# Designing a minibinder against PhoP

The surface this binder covers has an acidic pocket at one end and a hydrophobic stretch at the other. Between them runs a helix that exposes both carboxylates and aliphatic side chains, bordered by a proline-containing loop. It belongs to the alkaline phosphatase synthesis transcriptional regulatory protein PhoP from Roseobacteraceae, and the binder is an 89-residue helical miniprotein. All structures and binding outcomes here are computed, with no experimental measurements behind them.

Target sequence: MDGQLKRIAYVEDDADIRELTELALTQIGGYDVAVYASGPEALARITAFQPDMVLLDVMMPEMDGPEVFERLNRIDAIRPVPKAFMTAKARRDEIEGLIAIGAVGVIAKPFDPMTLSSQVLDLWKSTAHAA

Starting binder: RKRKRRDEEDEEDDRDRRRKLREIFRELFRFLRQGDGEDFLKLLRRLKEIMRKRKNRDKDDERRRDKFEQLAEMFERLREFLKERFRAR

A model of the two together, with the target as the first chain:
Amino acid sequence: MDGQLKRIAYVEDDADIRELTELALTQIGGYDVAVYASGPEALARITAFQPDMVLLDVMMPEMDGPEVFERLNRIDAIRPVPKAFMTAKARRDEIEGLIAIGAVGVIAKPFDPMTLSSQVLDLWKSTAHAA
Amino acid sequence: RKRKRRDEEDEEDDRDRRRKLREIFRELFRFLRQGDGEDFLKLLRRLKEIMRKRKNRDKDDERRRDKFEQLAEMFERLREFLKERFRAR
Repeated sequence: MDGQLKRIAYVEDDADIRELTELALTQIGGYDVAVYASGPEALARITAFQPDMVLLDVMMPEMDGPEVFERLNRIDAIRPVPKAFMTAKARRDEIEGLIAIGAVGVIAKPFDPMTLSSQVLDLWKSTAHAA
Repeated sequence: RKRKRRDEEDEEDDRDRRRKLREIFRELFRFLRQGDGEDFLKLLRRLKEIMRKRKNRDKDDERRRDKFEQLAEMFERLREFLKERFRAR
């Protein structure tokens, strides 16, 4: 877990947003990215990927981001992995609520594909794992 | 042509749309990495047409409309960056 941000897991139900975001992170950021179309898919597969960071869309059908977050924290290998939310609602109280449950931060949507990789790195650097 | 076919044809159209969009994305990111693109304006027109079709498909579902608007804004930011890059050439 220590050292360098390399592997990013990303959960997003919209196929086009998922594809564009993956390409931004791989092509601009140089990261190794695994994408999942739903919470259940992520829960089934994320441990084998061994992510250094998890990005969760908040608004998803059936299992939303906060529920995925809670369930990921029940997996021993994933519990210490920094997790950030991607949300269209950037009100301070909503952000504070997501931080209070343990997220390392939030990324506002819509995000800029050209700057997303630096935003993710900044959040990751703010965690004990970067030290 | 309007037809009475079922979900199979809609799924094929959606799969075809996703394949075309993936190709456009890869070409756009190739332009970013290599700084070389031959027909940038034609690529933007293809993207606009694909987005128009998605907008029409998604118009009757609030959640899908919200996702479309997020994607459209992401494209606009990418488009502005690319225009600035090629104008400065």

On the target, E12, D13 and D57 form the acidic pocket, the exposed helix spans A15 to I28, and the loop runs from K109 to P113, leading into M114. The binder lays its first and third helices across this surface. Each round makes one or more substitutions in the template, the best design so far, and is compared with it.

## Round 1: R33D + L71F + E73D

Together, these substitutions are predicted to impair binding. On the binder's first helix, R33 hydrogen-bonds to target Q27, a contact the shorter aspartate does not keep. On the third helix, D73 still touches target P110, while F71 adds target L20 to the leucine's partners, D16 and I17.

Meanwhile, binder K67 loses touch with target I17, and binder F75 with target L20. The new ring may crowd its neighbours, though any of the three changes could be responsible. The starting design remains the template.

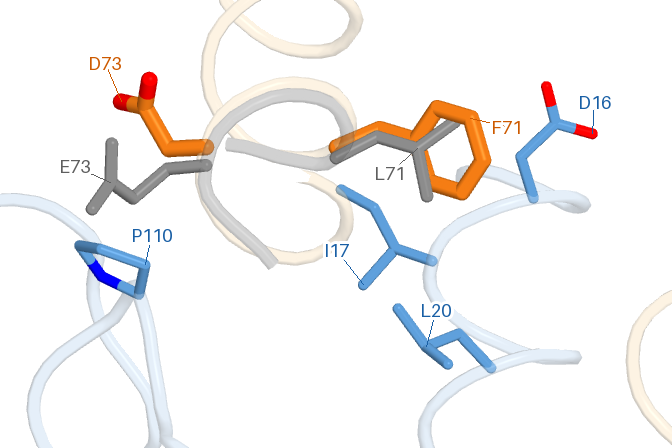
L71F and E73D near target D16, I17, L20 and P110, with old side chains in gray, new ones in orange and target residues in blue. The close-ups each come from a single predicted structure, whose polar contacts are dashed; some don't hold up in repeat predictions, and the text doesn't count them.

## Round 2: R77L

Computed binding holds about level. Arginine at this third-helix position rests against target D112 without forming a salt bridge. Leucine turns to target P110 instead, which binder M74 now touches too. This looks like an even trade, and the template keeps its arginine.

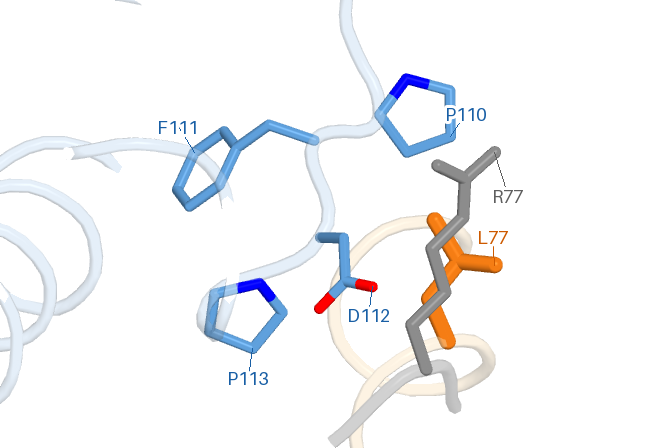
R77L beside target P110, F111, D112 and P113.

## Round 3: L21I + R63Y + R77M

This trio comes out ahead in the prediction. Binder I21 sits against target D16 just as the leucine does. At position 63, on the third helix, tyrosine replaces a salt bridge to target D13 with a hydrogen bond, packs against D13 and P61, and also hydrogen-bonds to the backbone of target M59. Binder M77 spans target P110 and D112, which leucine and arginine each reach only separately.

A ring with a polar tip plausibly suits the pocket's rim, and a flexible thioether the loop, but the credit cannot be divided. All three substitutions enter the template.

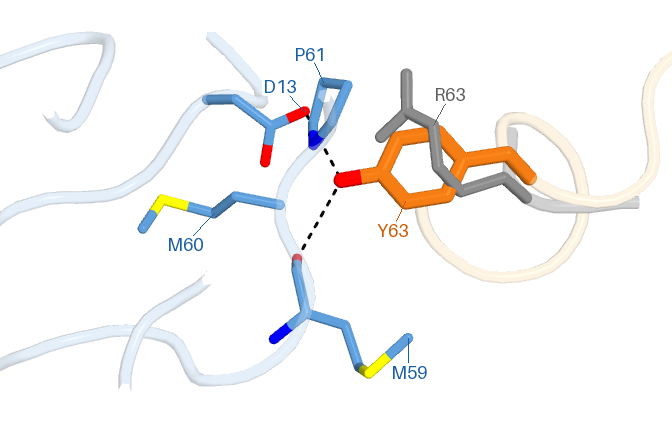
R63Y with target D13, M59, M60 and P61.

## Round 4: R26K

The prediction is essentially unchanged. Lysine preserves this first-helix position's packing against target L23 but gives up the salt bridge to target E19. Binder R22 also pairs with E19, which may make the loss affordable. R26 stays.

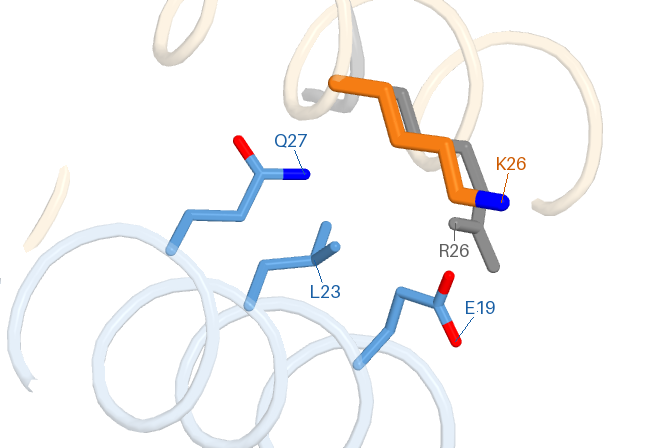
R26K near target E19, L23 and Q27.

## Round 5: F25D

Computed binding goes down sharply. Binder F25 lies on target L20, in the hydrophobic middle of the interface, and with aspartate there the complex has no reliable modelled arrangement. The likely problem is a carboxylate stripped of water against a leucine, with the acidic D16 and E19 of the target nearby. The substitution is dropped.

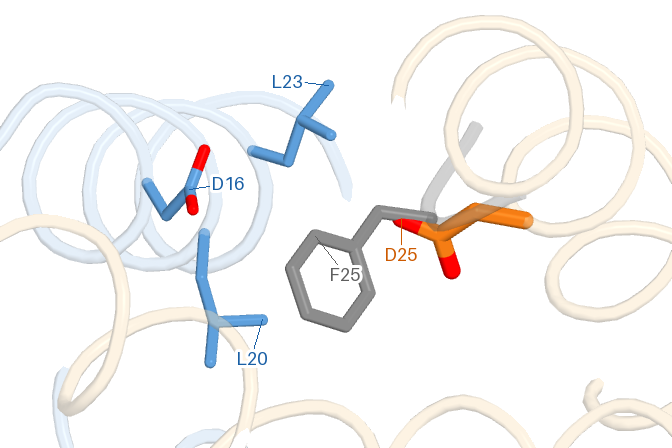
F25D, with the variant laid onto the earlier design's pose, beside target D16, L20 and L23.

## Round 6: F25L

Leucine at the same position is predicted to improve binding. It keeps the contact with target L20 and extends to L23. Binder F75 regains its own contact with target L20, although binder L78 slips off target M114.

Taken with the aspartate result, this suggests that the site needs a nonpolar side chain, and that a compact one lets the helices settle better than a ring does. L25 joins the template.

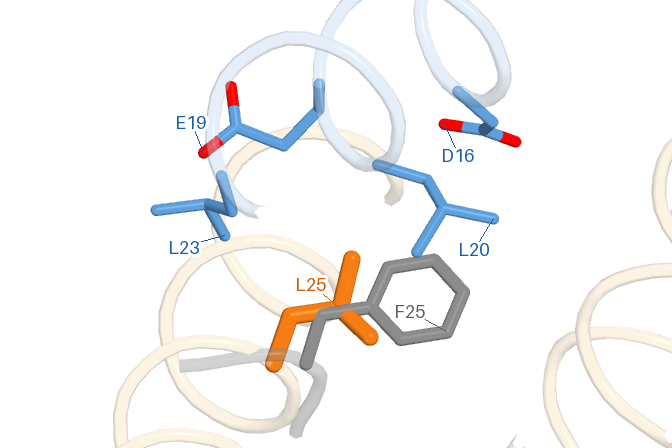
F25L among target D16, E19, L20 and L23.

## Round 7: R33A

Trimming this arginine to alanine makes little difference to computed binding. The hydrogen bond to target Q27 disappears, while binder R26 forms a salt bridge with target E19. The Q27 bond therefore seems dispensable, and its loss alone is an unlikely explanation for round 1. The template retains R33.

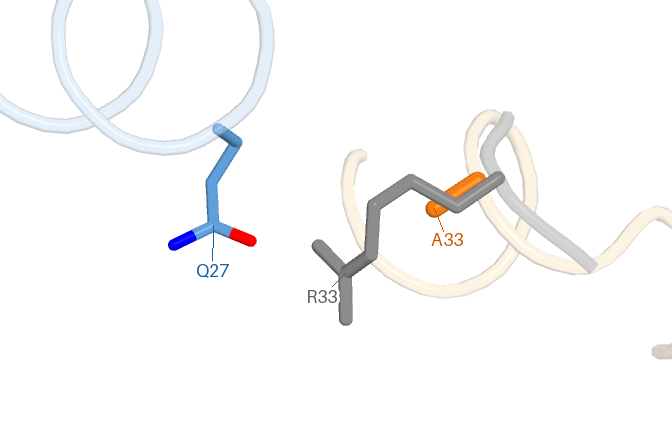
R33A opposite target Q27.

## Round 8: R22M

The methionine variant finishes about even in the prediction. Binder M22 still packs against target E19 but cannot form the arginine's salt bridge. Binder R26 takes up that pairing, and binder L25 also touches E19. As in round 4, one arginine appears able to cover for the other. R22 is kept.

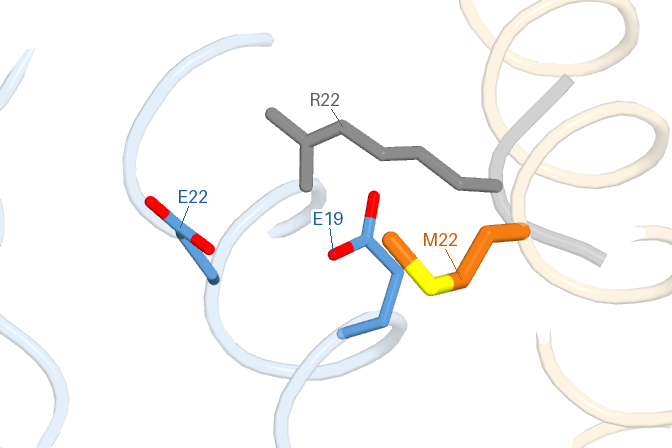
R22M next to target E19 and E22.

## Round 9: F81W

Computed binding goes up. Toward the end of the binder's third helix, F81 touches only target M114. Tryptophan keeps that contact, packs against target D112 and donates a hydrogen bond to it. An indole is a natural match for an acid beside a methionine, since it offers an NH group on a broad nonpolar face.

The first helix also gains contacts: binder F29 now reaches target P113 and M114, and binder R33 reaches target I28. W81 is carried forward.

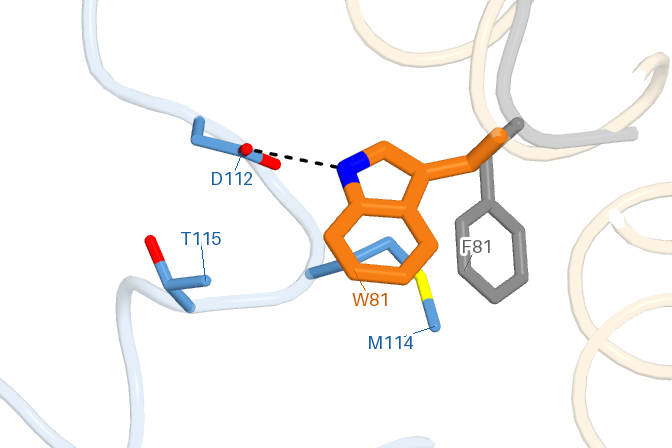
F81W alongside target D112, M114 and T115.

## Round 10: L32Y

This substitution comes out behind in the prediction. Binder L32, on the first helix, rests on target M114, and tyrosine touches both M114 and I28. However, binder F29 loses target P113, and binder R33 loses target I28. The larger ring may be displacing neighbours that already fit, so the extra reach brings no net benefit. L32 remains.

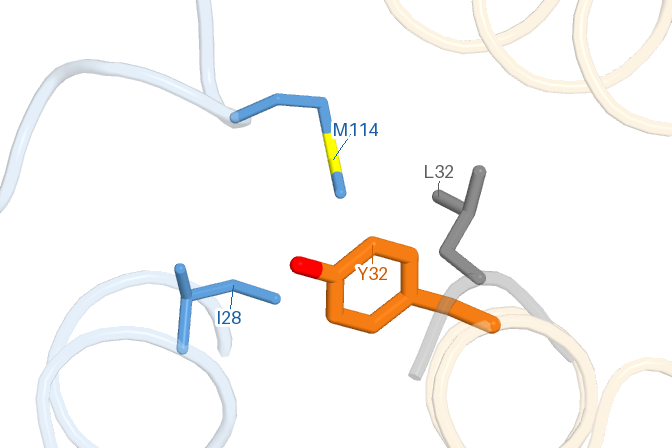
L32Y near target I28 and M114.

## Round 11: F29Y + Y63L + M77Q

The combination is predicted to impair binding severely. Binder F29 fills a largely nonpolar hollow lined by target L20, L23, A24, Q27, I28, P113 and M114. Tyrosine hydrogen-bonds to the backbone of L20 but no longer packs against L20, Q27 or M114.

Binder L63 keeps only target P61, having no hydroxyl to bond with D13 or M59. Binder Q77 merely grazes target P110 and F111, where methionine covers the loop from P110 to P113. With contacts thinning in three places, no single substitution can be blamed, and none is kept.

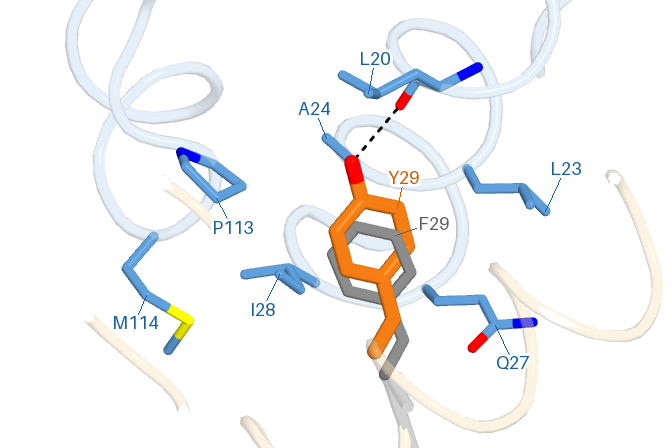
F29Y surrounded by target L20, L23, A24, Q27, I28, P113 and M114.

## Round 12: R54T + Q70N + E73D

Computed binding falls a long way. In the template, binder R54 reaches from the second helix to form salt bridges with target D14 and D16. Binder Q70 hydrogen-bonds to target K109, and binder E73 leans on target P110.

The variant cannot be placed on the target with confidence, so its contacts are unknown. All three side chains are shorter, and a positive charge facing an acidic patch is gone, either of which could matter. The template stands.

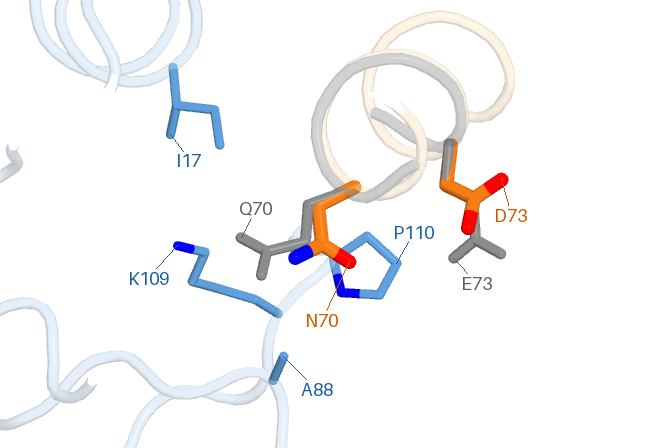
Q70N and E73D near target I17, A88, K109 and P110.

## Round 13: R6L

Predicted binding stays much the same. Position 6 lies in a loop near the binder's N-terminus, where neither arginine nor leucine makes lasting contact with the target. The substitution is not adopted.

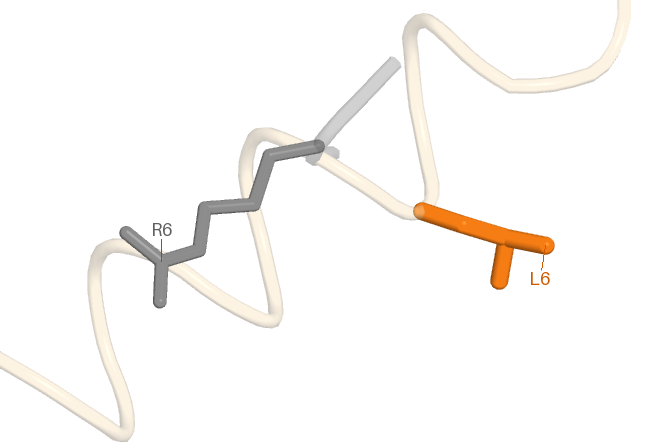
R6L, with the old binder laid onto the new pose and no target residue close enough to draw.

## Round 14: R18K + F29Y + F75L

These three leave the design behind the template in the prediction. Binder K18 maintains the contact with target A15, but its charge sits close to the target's own R18. Binder Y29 again bonds to the backbone of target L20 while losing packing against L20, P113 and M114. Binder L75 scarcely reaches target L20, on which the phenylalanine rests.

Binder R22 also loses its salt bridge to target E19, and binder L25 its contact with target L23. Looser packing around the target helix is a plausible cause, though the individual effects are not separable. The template is unchanged.

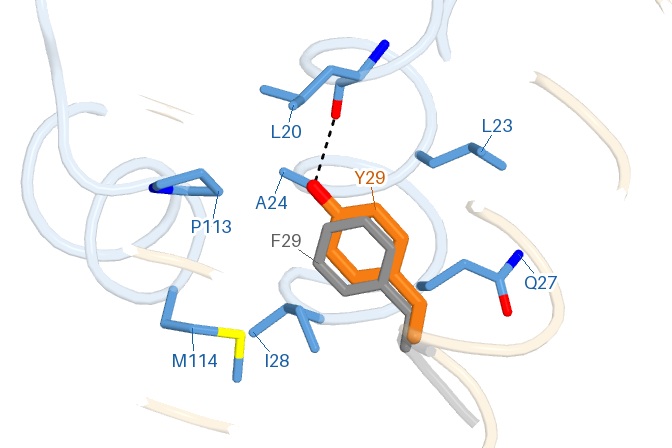
F29Y with target L20, L23, A24, Q27, I28, P113 and M114.

## Round 15: F29R + R33H + Q70N

This variant lands far behind in the prediction, with no dependable binding geometry. It changes binder F29 in the hollow, binder R33 against target Q27 and I28, and binder Q70 opposite target K109.

Burying an arginine among nonpolar residues is the most obvious chemical liability. Yet Q70N also features in round 12's large drop, so the shorter amide cannot be cleared. All three are discarded.

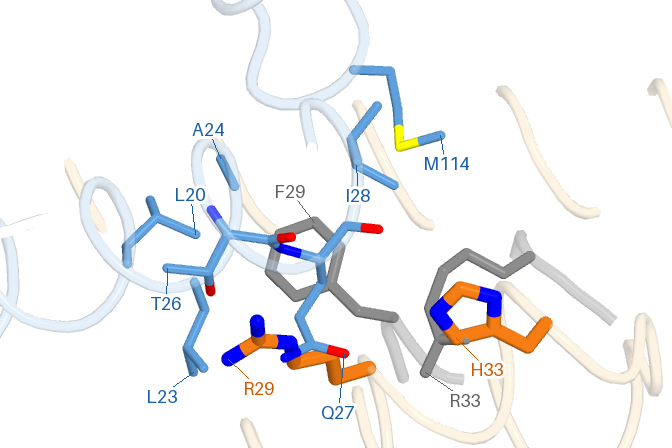
F29R and R33H, with the variant laid onto the earlier design's pose, near target L20, L23, A24, T26, Q27, I28 and M114.

## Round 16: E73K

Reversing this charge has no clear effect on computed binding. Lysine lies against target P110 as glutamate does, suggesting that the contact depends on the side chain's carbon stem more than its charged tip. E73 stays.

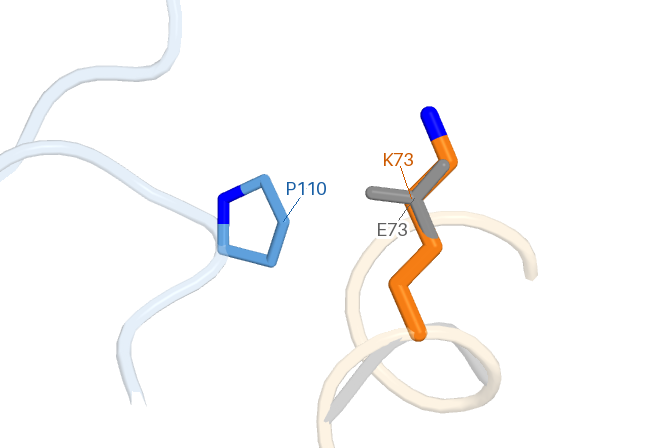
E73K against target P110.

## The final design

The best design is the template from round 9, carrying L21I + F25L + R63Y + R77M + F81W. It is predicted to bind far better than the starting design, and its interface is modelled with confidence.

Final binder: RKRKRRDEEDEEDDRDRRRKIREILRELFRFLRQGDGEDFLKLLRRLKEIMRKRKNRDKDDEYRRDKFEQLAEMFEMLREWLKERFRAR

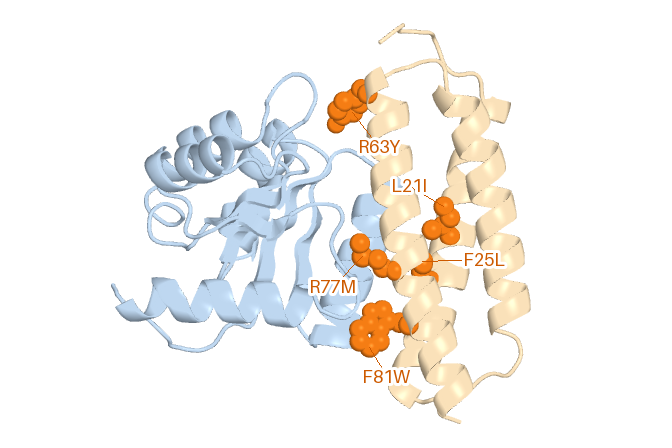
The whole final complex, with the target in pale blue, the binder in pale orange and side chains that differ from the start as orange spheres.

## What this target wants from a binder

The predictions favor a closely fitted nonpolar centre. Against target L20 and L23, binder position 25 does best with leucine, less well with phenylalanine and very poorly with aspartate. Binder F29 fills the adjoining hollow, supported by L32, L71, M74 and F75. Extra bulk at 32 is disfavored, and every variant with tyrosine or arginine at 29 falls behind, though always in company with other changes.

At the edges, the predictions favor side chains that combine packing with a hydrogen bond. Binder W81 against target D112 and M114 is the clearest case. Binder Y63, by target D13 and P61, follows the same pattern, and binder M77 supplies flexible nonpolar cover for the P110 loop, although both are supported only as part of a group.

For the acidic end, the best model keeps long, positive side chains: binder K67 for target E12, D13 and D57, and binder R54 for target D14 and D16. Binder Q70 bonds to target K109 nearby. K67 is never varied, and 54 and 70 are shortened only in combinations that fare badly, so preserving them is the cautious choice.

Binder positions 6, 22, 26, 33 and 73 each tolerate a single substitution with little predicted effect. The main things to avoid are charge in the nonpolar centre and added bulk that pushes well-seated neighbours off the target.